Reading a minibinder interface through its variants

The target is the lysozyme inhibitor LprI-like N-terminal domain-containing protein from Paracoccaceae.

Target sequence: MTVDLRLLGMAFAGVLSLSGWVSAGFAQQLDCSNPVAQVEMTGCASLDYDKADAALNAVWKQAMAKAQEMDKSIGAGDVPAATILRDAQRAWIPYRDKACEAESLKARGGTLQQQLFYECLTRMTGIRTDDLASFATEY

Starting binder: NMYEQFFRPSQFLFEQIAEAKKNGDNEKLDKLKEKLKEKFKQYVDQYGEDYDEDVFNEILSKVQ

Computed backbone of the complex, before any changes:
């Protein structure tokens, strides 16, 4: 585990700024039909990302199954399709996160920054999902 | 590292967990922990790693 106190301190500071508005009952039920406070907008963007992330995972399983089917007929010396696809995914995850961190700099230092980060994650995750769905589909 | 990469996109959820813990809202805390667990399972699956309960609990132990 390499999560250190300095990284948690930054996240902890953000949590402290959220505590002044939340009651226990309302904190469990985020209503995204008409968010108006920044914390609501950030939470709803995070939920949109959660949905995009789950959709990516579902398509990822389909793409990996396709790659494994391709591997039933590979020749000696071929790199498996499953290996190639997983290596691409392992490279894509940190790229998405870093690219969206950079995108969020448009609102650096403000409470909007985290909302922009999640909106970027949702957008890039949707694009990757489409690419993986295309991979999983025959020509 | 893989675990640091998991924390950043999940940061809002960690913040909600820390708040629920501070407020003593155990029902919300349990729901949020289960959501985080499912996100971690999805994440490690894409990396080609097995879900490990002890690793997940260590991640949770660092959230204040």
């Amino acid at each position: 585990m390499t999560v250190d106190l300095r990284l948690l301190g930054m996240a902890f500071a953000g949590v402290l700024s959220l505590s002044g508005w939340v009651s226990a009952g309302f904190a469990q039920q985020l209503d995204c039909s008409n968010p108006v406070a920044q914390v609501e907008m950030t939470g709803c963007a995070s939920l949109d990302y959660d949905k995009a992330d789950a959709a990516l995972n579902a398509v990822w399983k389909q793409a990996m199954a396709k790659a494994q089917e391709m591997d039933k007929s590979i020749g000696a010396g071929d790199v498996p399709a499953a290996t190639i696809l997983r290596d691409a995914q392992r490279a894509w995850i940190p790229y998405r996160d870093k690219a969206c961190e950079a995108e969020s700099l448009k609102a650096r230092g403000g409470t909007l920054q985290q909302q922009l980060f999640y909106e970027c994650l949702t957008r890039m995750t949707g694009i990757r999902t489409d690419d993986l769905a295309s991979f999983a589909t025959e020509y | 590292n893989m675990y640091e990469q998991f924390f950043r996109p999940s940061q809002f959820l960690f913040e909600q967990i820390a708040e629920a813990k501070k407020n003593g809202d155990n029902e919300k805390l349990d729901k949020l922990k289960e959501k985080l667990k499912e996100k971690f399972k999805q994440y490690v699956d894409q990396y080609g790693e097995d879900y490990d309960e002890d690793v997940f609990n260590e991640i949770l132990s660092k959230v204040q």

All structures and binding effects described here are computed predictions, not laboratory measurements.

Problem: Would you expect K35I with Q46S to help this binder engage the target?

Solution: No, the pair should hinder engagement. Ile35 cannot keep binder Lys35's salt bridge to target Asp50. Ser46 still meets target Trp60 but loses Gln46's hydrogen bonds to Arg86 and Gln89. Either loss could be responsible, and the starting binder remains the parent sequence.

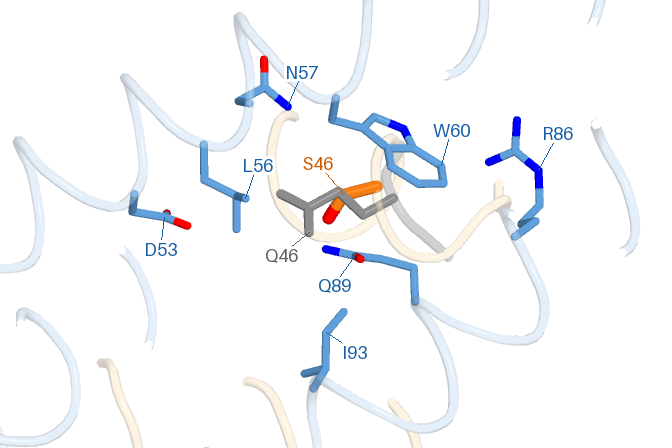
Q46S near target Trp60, Arg86 and Gln89, with the old side chain gray, the new one orange and target residues blue. Each close-up shows one of several predicted models, with close polar atoms joined by dashes; the description keeps to bonds found in a majority of the models.

Problem: What is the expected binding outcome of Q5E with E19L?

Solution: Probably unchanged binding, so neither swap is kept. Binder position 5 only grazes target Pro94 and Asp97 either way, and position 19 has no lasting contact.

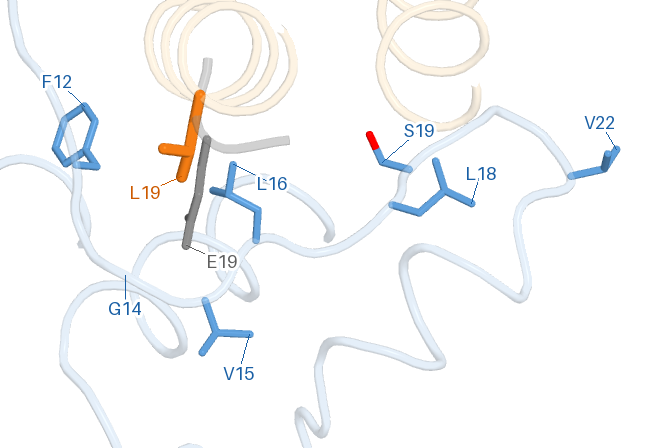
E19L near target Val15, Leu18 and Ser19.

Problem: Is E15L harmful or helpful?

Solution: Neither, the prediction suggests. Binder Glu15 skims target Gln114, whereas leucine rests against Ser19 and Val22. This added nonpolar contact brings no evident benefit, and the parent sequence stands.

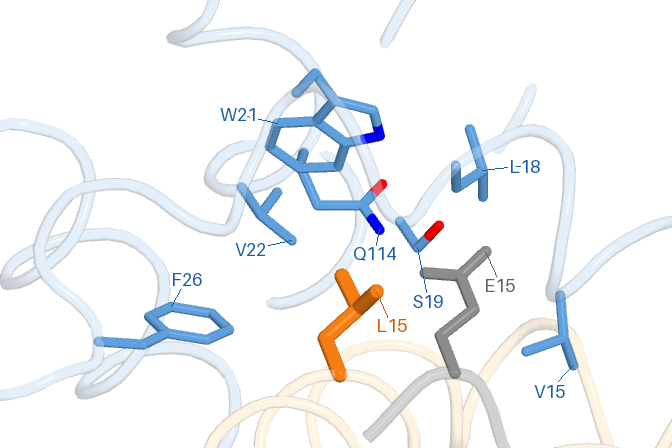
E15L near target Ser19, Val22 and Gln114.

Problem: Does the S10G, E19Q variant show enhanced affinity over the parent sequence?

Solution: No, predicted affinity is diminished, and it is dropped. Binder position 10 brushes target Tyr118 before and after, and Gln19 just reaches Gly25. These faint contacts explain little, though glycine may loosen the binder's loop.

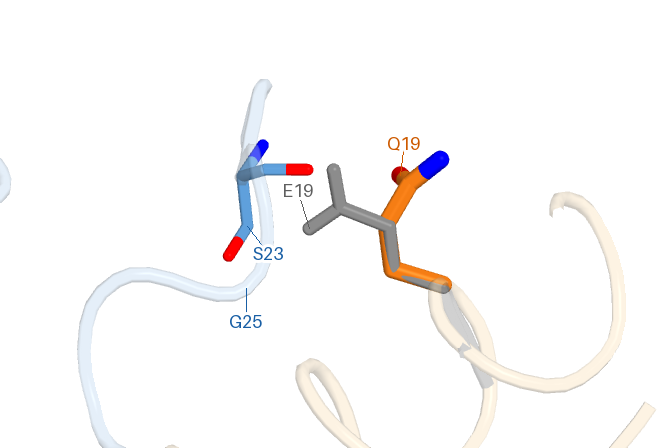
E19Q near target Ser23 and Gly25, with the old binder overlaid on the new pose.

Problem: Does F6Q with L13I render the binder less effective at binding the target?

Solution: No, it is predicted to be more effective, and this variant becomes the parent sequence. Binder position 6 holds no steady contact either way, and Ile13, in the second helix, gains only a glancing one with target Asp50. The binder repositions, but the contacts do not explain the gain.

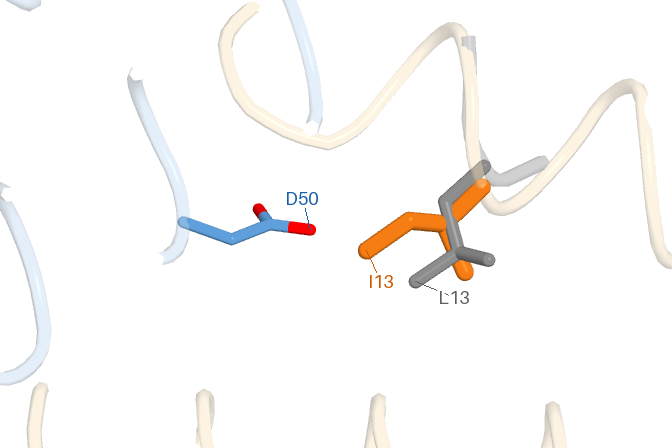
L13I beside target Asp50.

Problem: Would you expect Q11M with Q16M to help engagement?

Solution: No, they should hinder it, and both are discarded. Binder Gln11's backbone hydrogen bond to target Tyr118 disappears, and position 16 trades a hydrogen bond to Ala27's backbone for packing against Phe26. Nonpolar contact seems a poor replacement for these bonds.

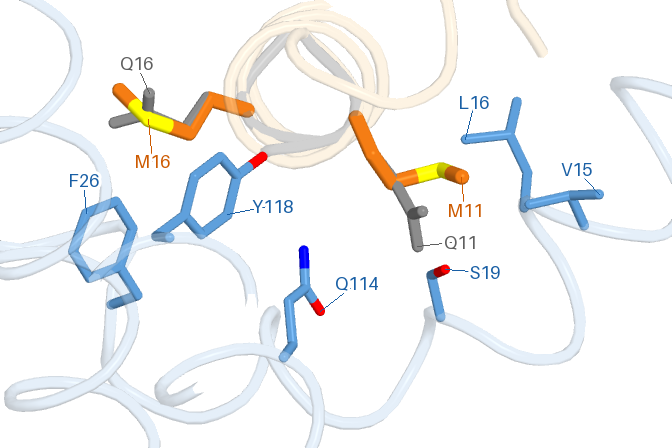
Q11M and Q16M near target Phe26, Gln114 and Tyr118, with the old binder overlaid on the new pose.

Problem: What is the expected binding outcome of E19I with D45T?

Solution: Probably greatly diminished binding, so the parent sequence stays. Binder Asp45, in the third helix, pairs with target Lys61 and makes a backbone hydrogen bond to Arg86. Thr45 instead makes one to Trp60, and the binder's Lys39 and Gln46 lose bonds to Asp53 and Arg86. With Ile19 making no steady contact, the suspect is β-branched threonine, which suits helices poorly.

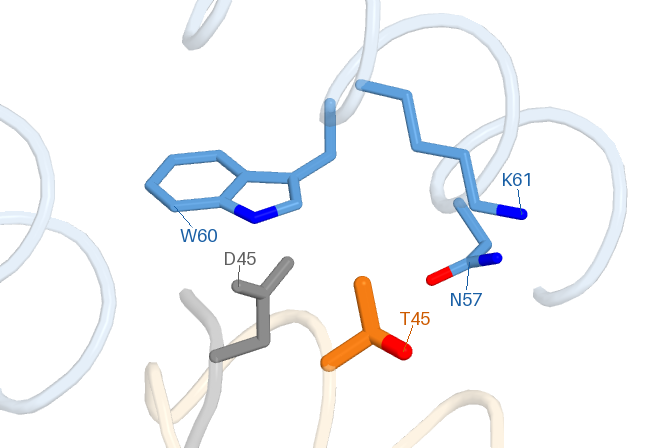
D45T near target Asn57, Trp60 and Lys61.

Problem: Is F7I harmful or helpful?

Solution: Helpful, according to the prediction, and the swap joins the parent sequence. Neither residue at this spot in the binder's first helix holds on to the target. The pose changes, so the benefit may be indirect.

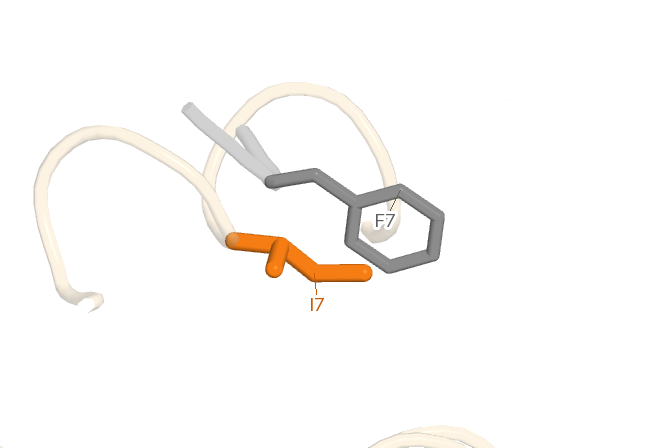
F7I, with no target residue close enough to draw.

Problem: Does the P9H, K35I variant show enhanced affinity over the parent sequence?

Solution: No, modelled affinity is sharply diminished, and it is set aside. Replacing the binder's loop proline with histidine adds a hydrogen bond to target Asp97 and packing with Phe117 and Leu121. However, binder Arg8 loses Glu101 and Phe117, Gln11 loses its bond to Tyr118, and Ile35 gives up Asp50. The new contacts apparently cannot repay these losses.

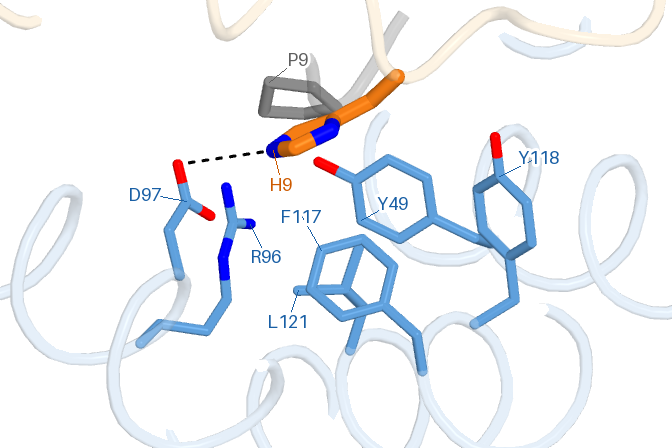
P9H near target Tyr49, Asp97, Phe117 and Leu121.

Problem: Does N23R with K31H render the binder less effective?

Solution: No, it is modelled as about equally effective, and neither is retained. Binder position 23 loses a seemingly dispensable contact with target Gly9, while position 31 has no stable partner either way.

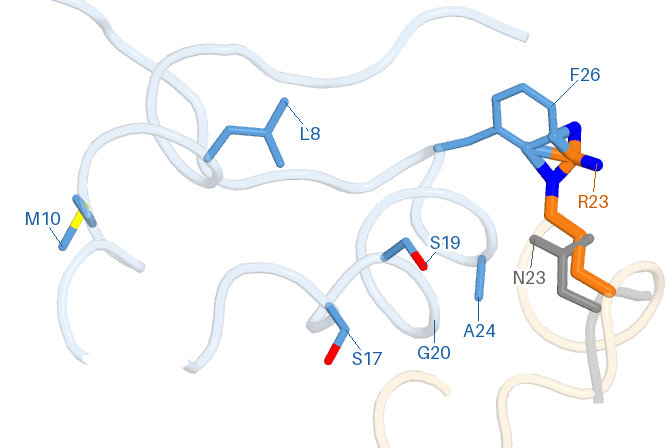
N23R near target Leu8 and Met10.

Problem: Would you expect F12L with Y47F to help engagement?

Solution: No, they should hinder it severely, so neither is kept. Binder Phe12 covers target Thr42, Gly43, Ser46 and Tyr118, but the smaller leucine no longer reaches Thr42 or Gly43. Phe47 preserves binder Tyr47's contacts with Arg90 and Ile93. Losing the ring at position 12 is the likelier cause, though it is not tested alone.

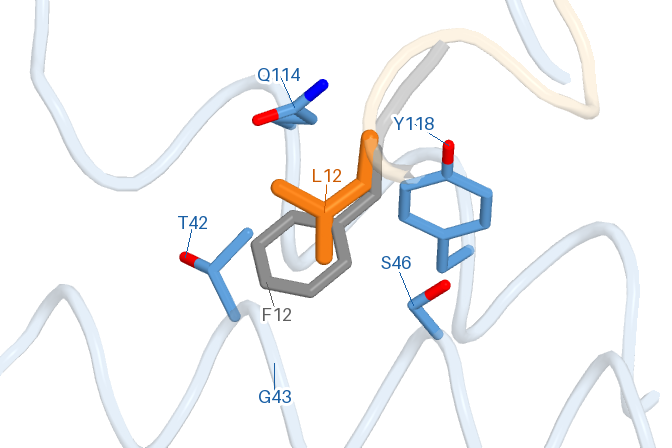
F12L near target Thr42, Gly43, Ser46 and Tyr118.

Problem: What is the expected binding outcome of P9V with Q11S?

Solution: Probably much weaker binding, and the variant is dropped. Binder Pro9 and Gln11 both make backbone hydrogen bonds to target Tyr118. After the swaps, the binder cannot be placed reliably, so its new contacts are unknown. Proline's rigidity may help align this stretch of backbone.

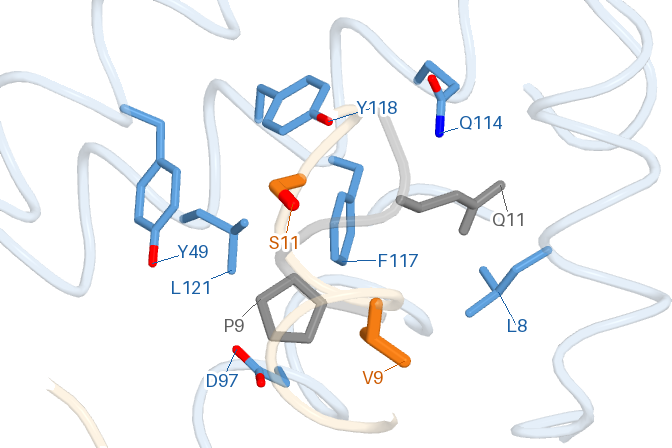
P9V and Q11S near target Tyr49, Gln114 and Tyr118.

Problem: Is Q46W harmful or helpful?

Solution: Harmful, by prediction, so glutamine stays. The binder's tryptophan spreads across target Leu56, Asn57, Trp60, Gln89 and Ile93 and hydrogen-bonds to Asn57, but Gln46's bond to Gln89 is lost and the binder moves. Since serine here also accompanies a setback, the site may prefer glutamine's combination of reach and polarity.

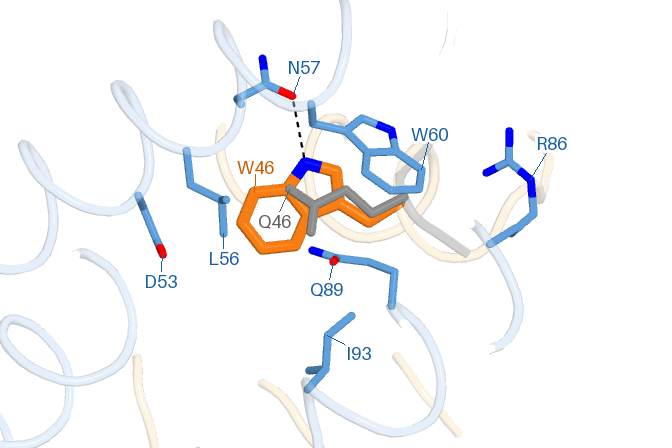
Q46W near target Asn57, Trp60, Gln89 and Ile93.

Problem: Does the E19Q, E27Q variant show enhanced affinity over the parent sequence?

Solution: No, computed affinity is comparable, and it is not adopted. Neither binder position engages the target steadily, charged or neutral. This tolerance of E19Q hints that S10G causes the earlier pair's decline.

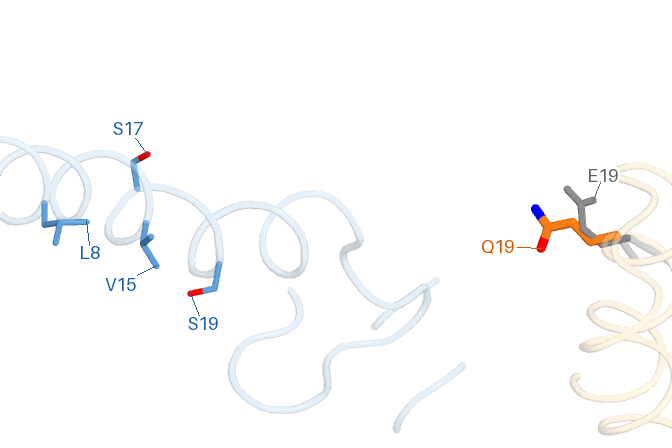
E19Q near target Val15, Ser17 and Ser19.

Problem: Does S10N with Q42G render the binder less effective?

Solution: No, it should be more effective, and both swaps enter the parent sequence. Binder Asn10 skims target Tyr118 as serine does, and Gly42 gives up most of glutamine's contact with Asn57. In the adjusted pose, binder Gln6 hydrogen-bonds to Asp97, Lys39 lies against Asp50 and Gln46 reaches Leu56. Removing a side chain may let the third helix settle better, though neither swap is isolated.

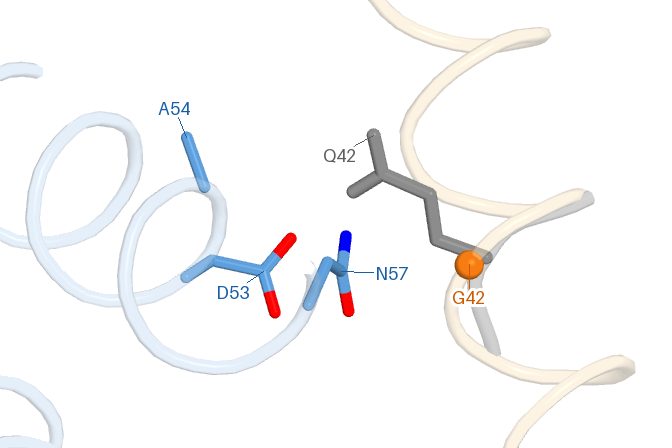
Q42G near target Asp53, Ala54 and Asn57.

Problem: Would you expect D45N to help engagement?

Solution: No, predicted engagement seems unaffected, so aspartate remains. Binder Asn45 loses the salt bridge to target Lys61 but keeps the backbone hydrogen bond to Arg86. The charge thus looks dispensable, and the D45T variant's trouble more plausibly reflects disturbed geometry.

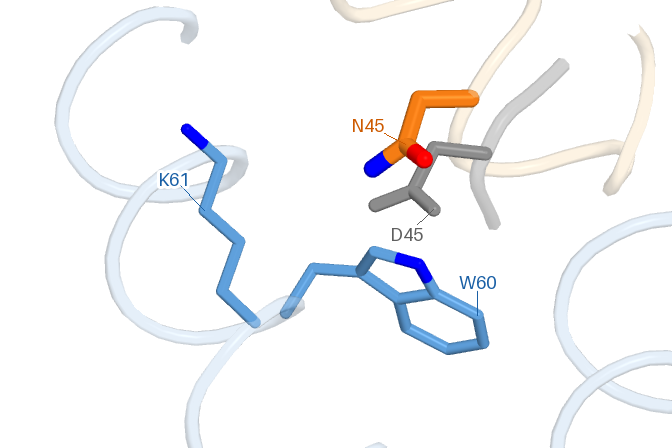
D45N beside target Trp60 and Lys61.

Problem: What is the expected binding outcome of R8N with K28I?

Solution: Probably diminished binding, and the parent sequence holds. Binder Arg8 pairs with target Glu101 and lies along Phe117, while short, neutral asparagine manages only fleeting contacts. Binder Gln6 and Gln11 also lose their hydrogen bonds. Ile28 gains contact with target Ala24, leaving the lost arginine as the likelier explanation.

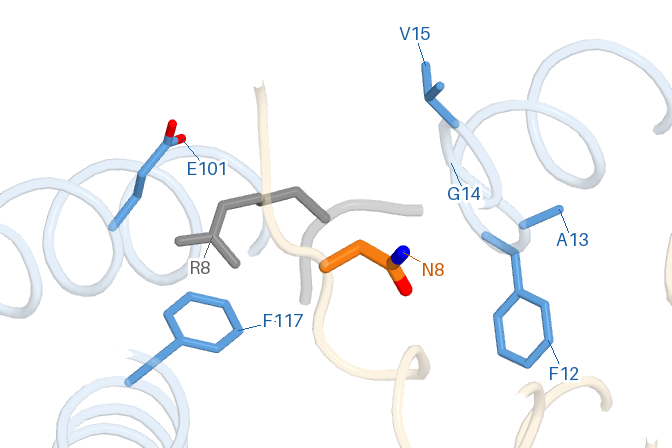
R8N near target Glu101 and Phe117.

Problem: Is E15M with V63F harmful or helpful?

Solution: Neither, as modelled, and neither is carried forward. Binder Met15 leaves target Gln114 for Trp21, and Phe63 finds Leu8 where valine has no partner. Again, nonpolar contact with the target's N-terminal stretch seems to add little.

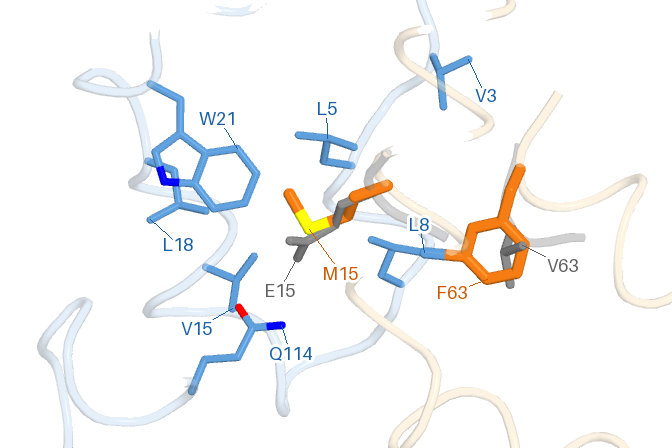
E15M and V63F near target Leu8, Trp21 and Gln114.

Problem: Does the I7Y, P9Y variant show enhanced affinity over the parent sequence?

Solution: No, predicted affinity falls steeply, and both swaps are discarded. Binder Tyr7, like isoleucine, makes no lasting contact. Tyr9 hydrogen-bonds to target Asp97 but forfeits proline's backbone bond to Tyr118, and binder Phe12 stops packing against that tyrosine. A displaced loop is a plausible cause.

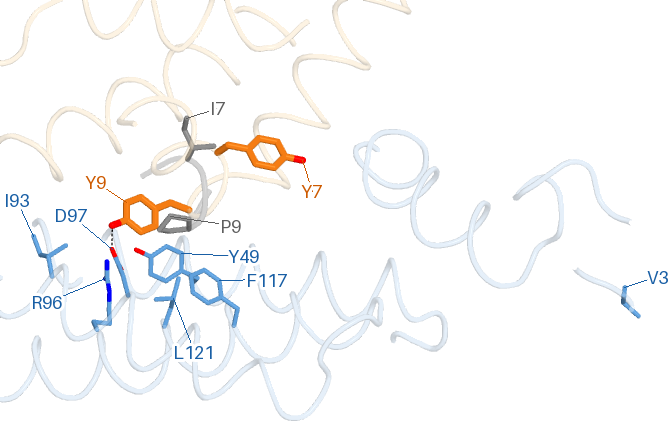
I7Y and P9Y near target Tyr49, Asp97 and Phe117.

The best design carries F6Q, F7I, S10N, L13I and Q42G, and is predicted to bind far better than the start, with a confidently modelled interface.

Final sequence: NMYEQQIRPNQFIFEQIAEAKKNGDNEKLDKLKEKLKEKFKGYVDQYGEDYDEDVFNEILSKVQ

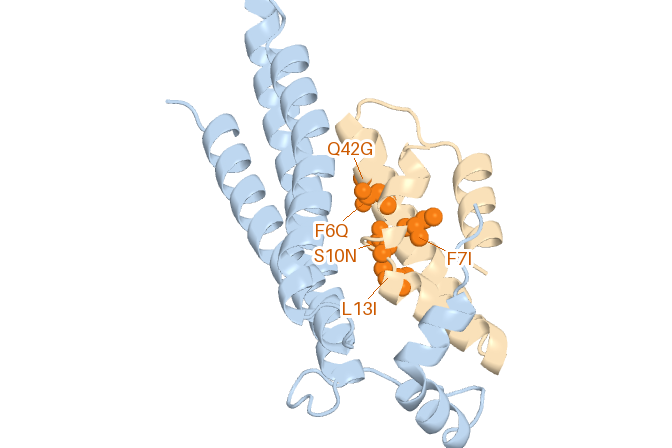
The final complex, with the target pale blue, the binder pale orange and changed side chains as orange spheres.

The predictions favor a binder that holds two regions of this target. Around target Tyr118, they favor Pro9, Gln11 and Phe12 presenting backbone hydrogen bonds, with Phe12's ring covering Thr42, Gly43 and Ser46. Nearby, long, positive Arg8 suits target Glu101 and Phe117, and polar Gln6 suits Asp97.

Along the binder's third helix, they favor Lys35 and Lys39 facing the acidic Asp50 and Asp53 patch, Gln46 between Trp60 and Gln89, and aromatic Tyr43 and Tyr47 against Ile93. Glycine is accommodated at position 42, and either aspartate or asparagine at 45.

The predictions argue against added bulk at position 46 and, on evidence from paired swaps, against replacing Pro9, shrinking Phe12, removing the charges at 8 and 35, or placing threonine at 45. Extra nonpolar contact with the target's N-terminal stretch earns no predicted gain, so preserving the existing hydrogen bonds and fit appears more valuable than adding contacts.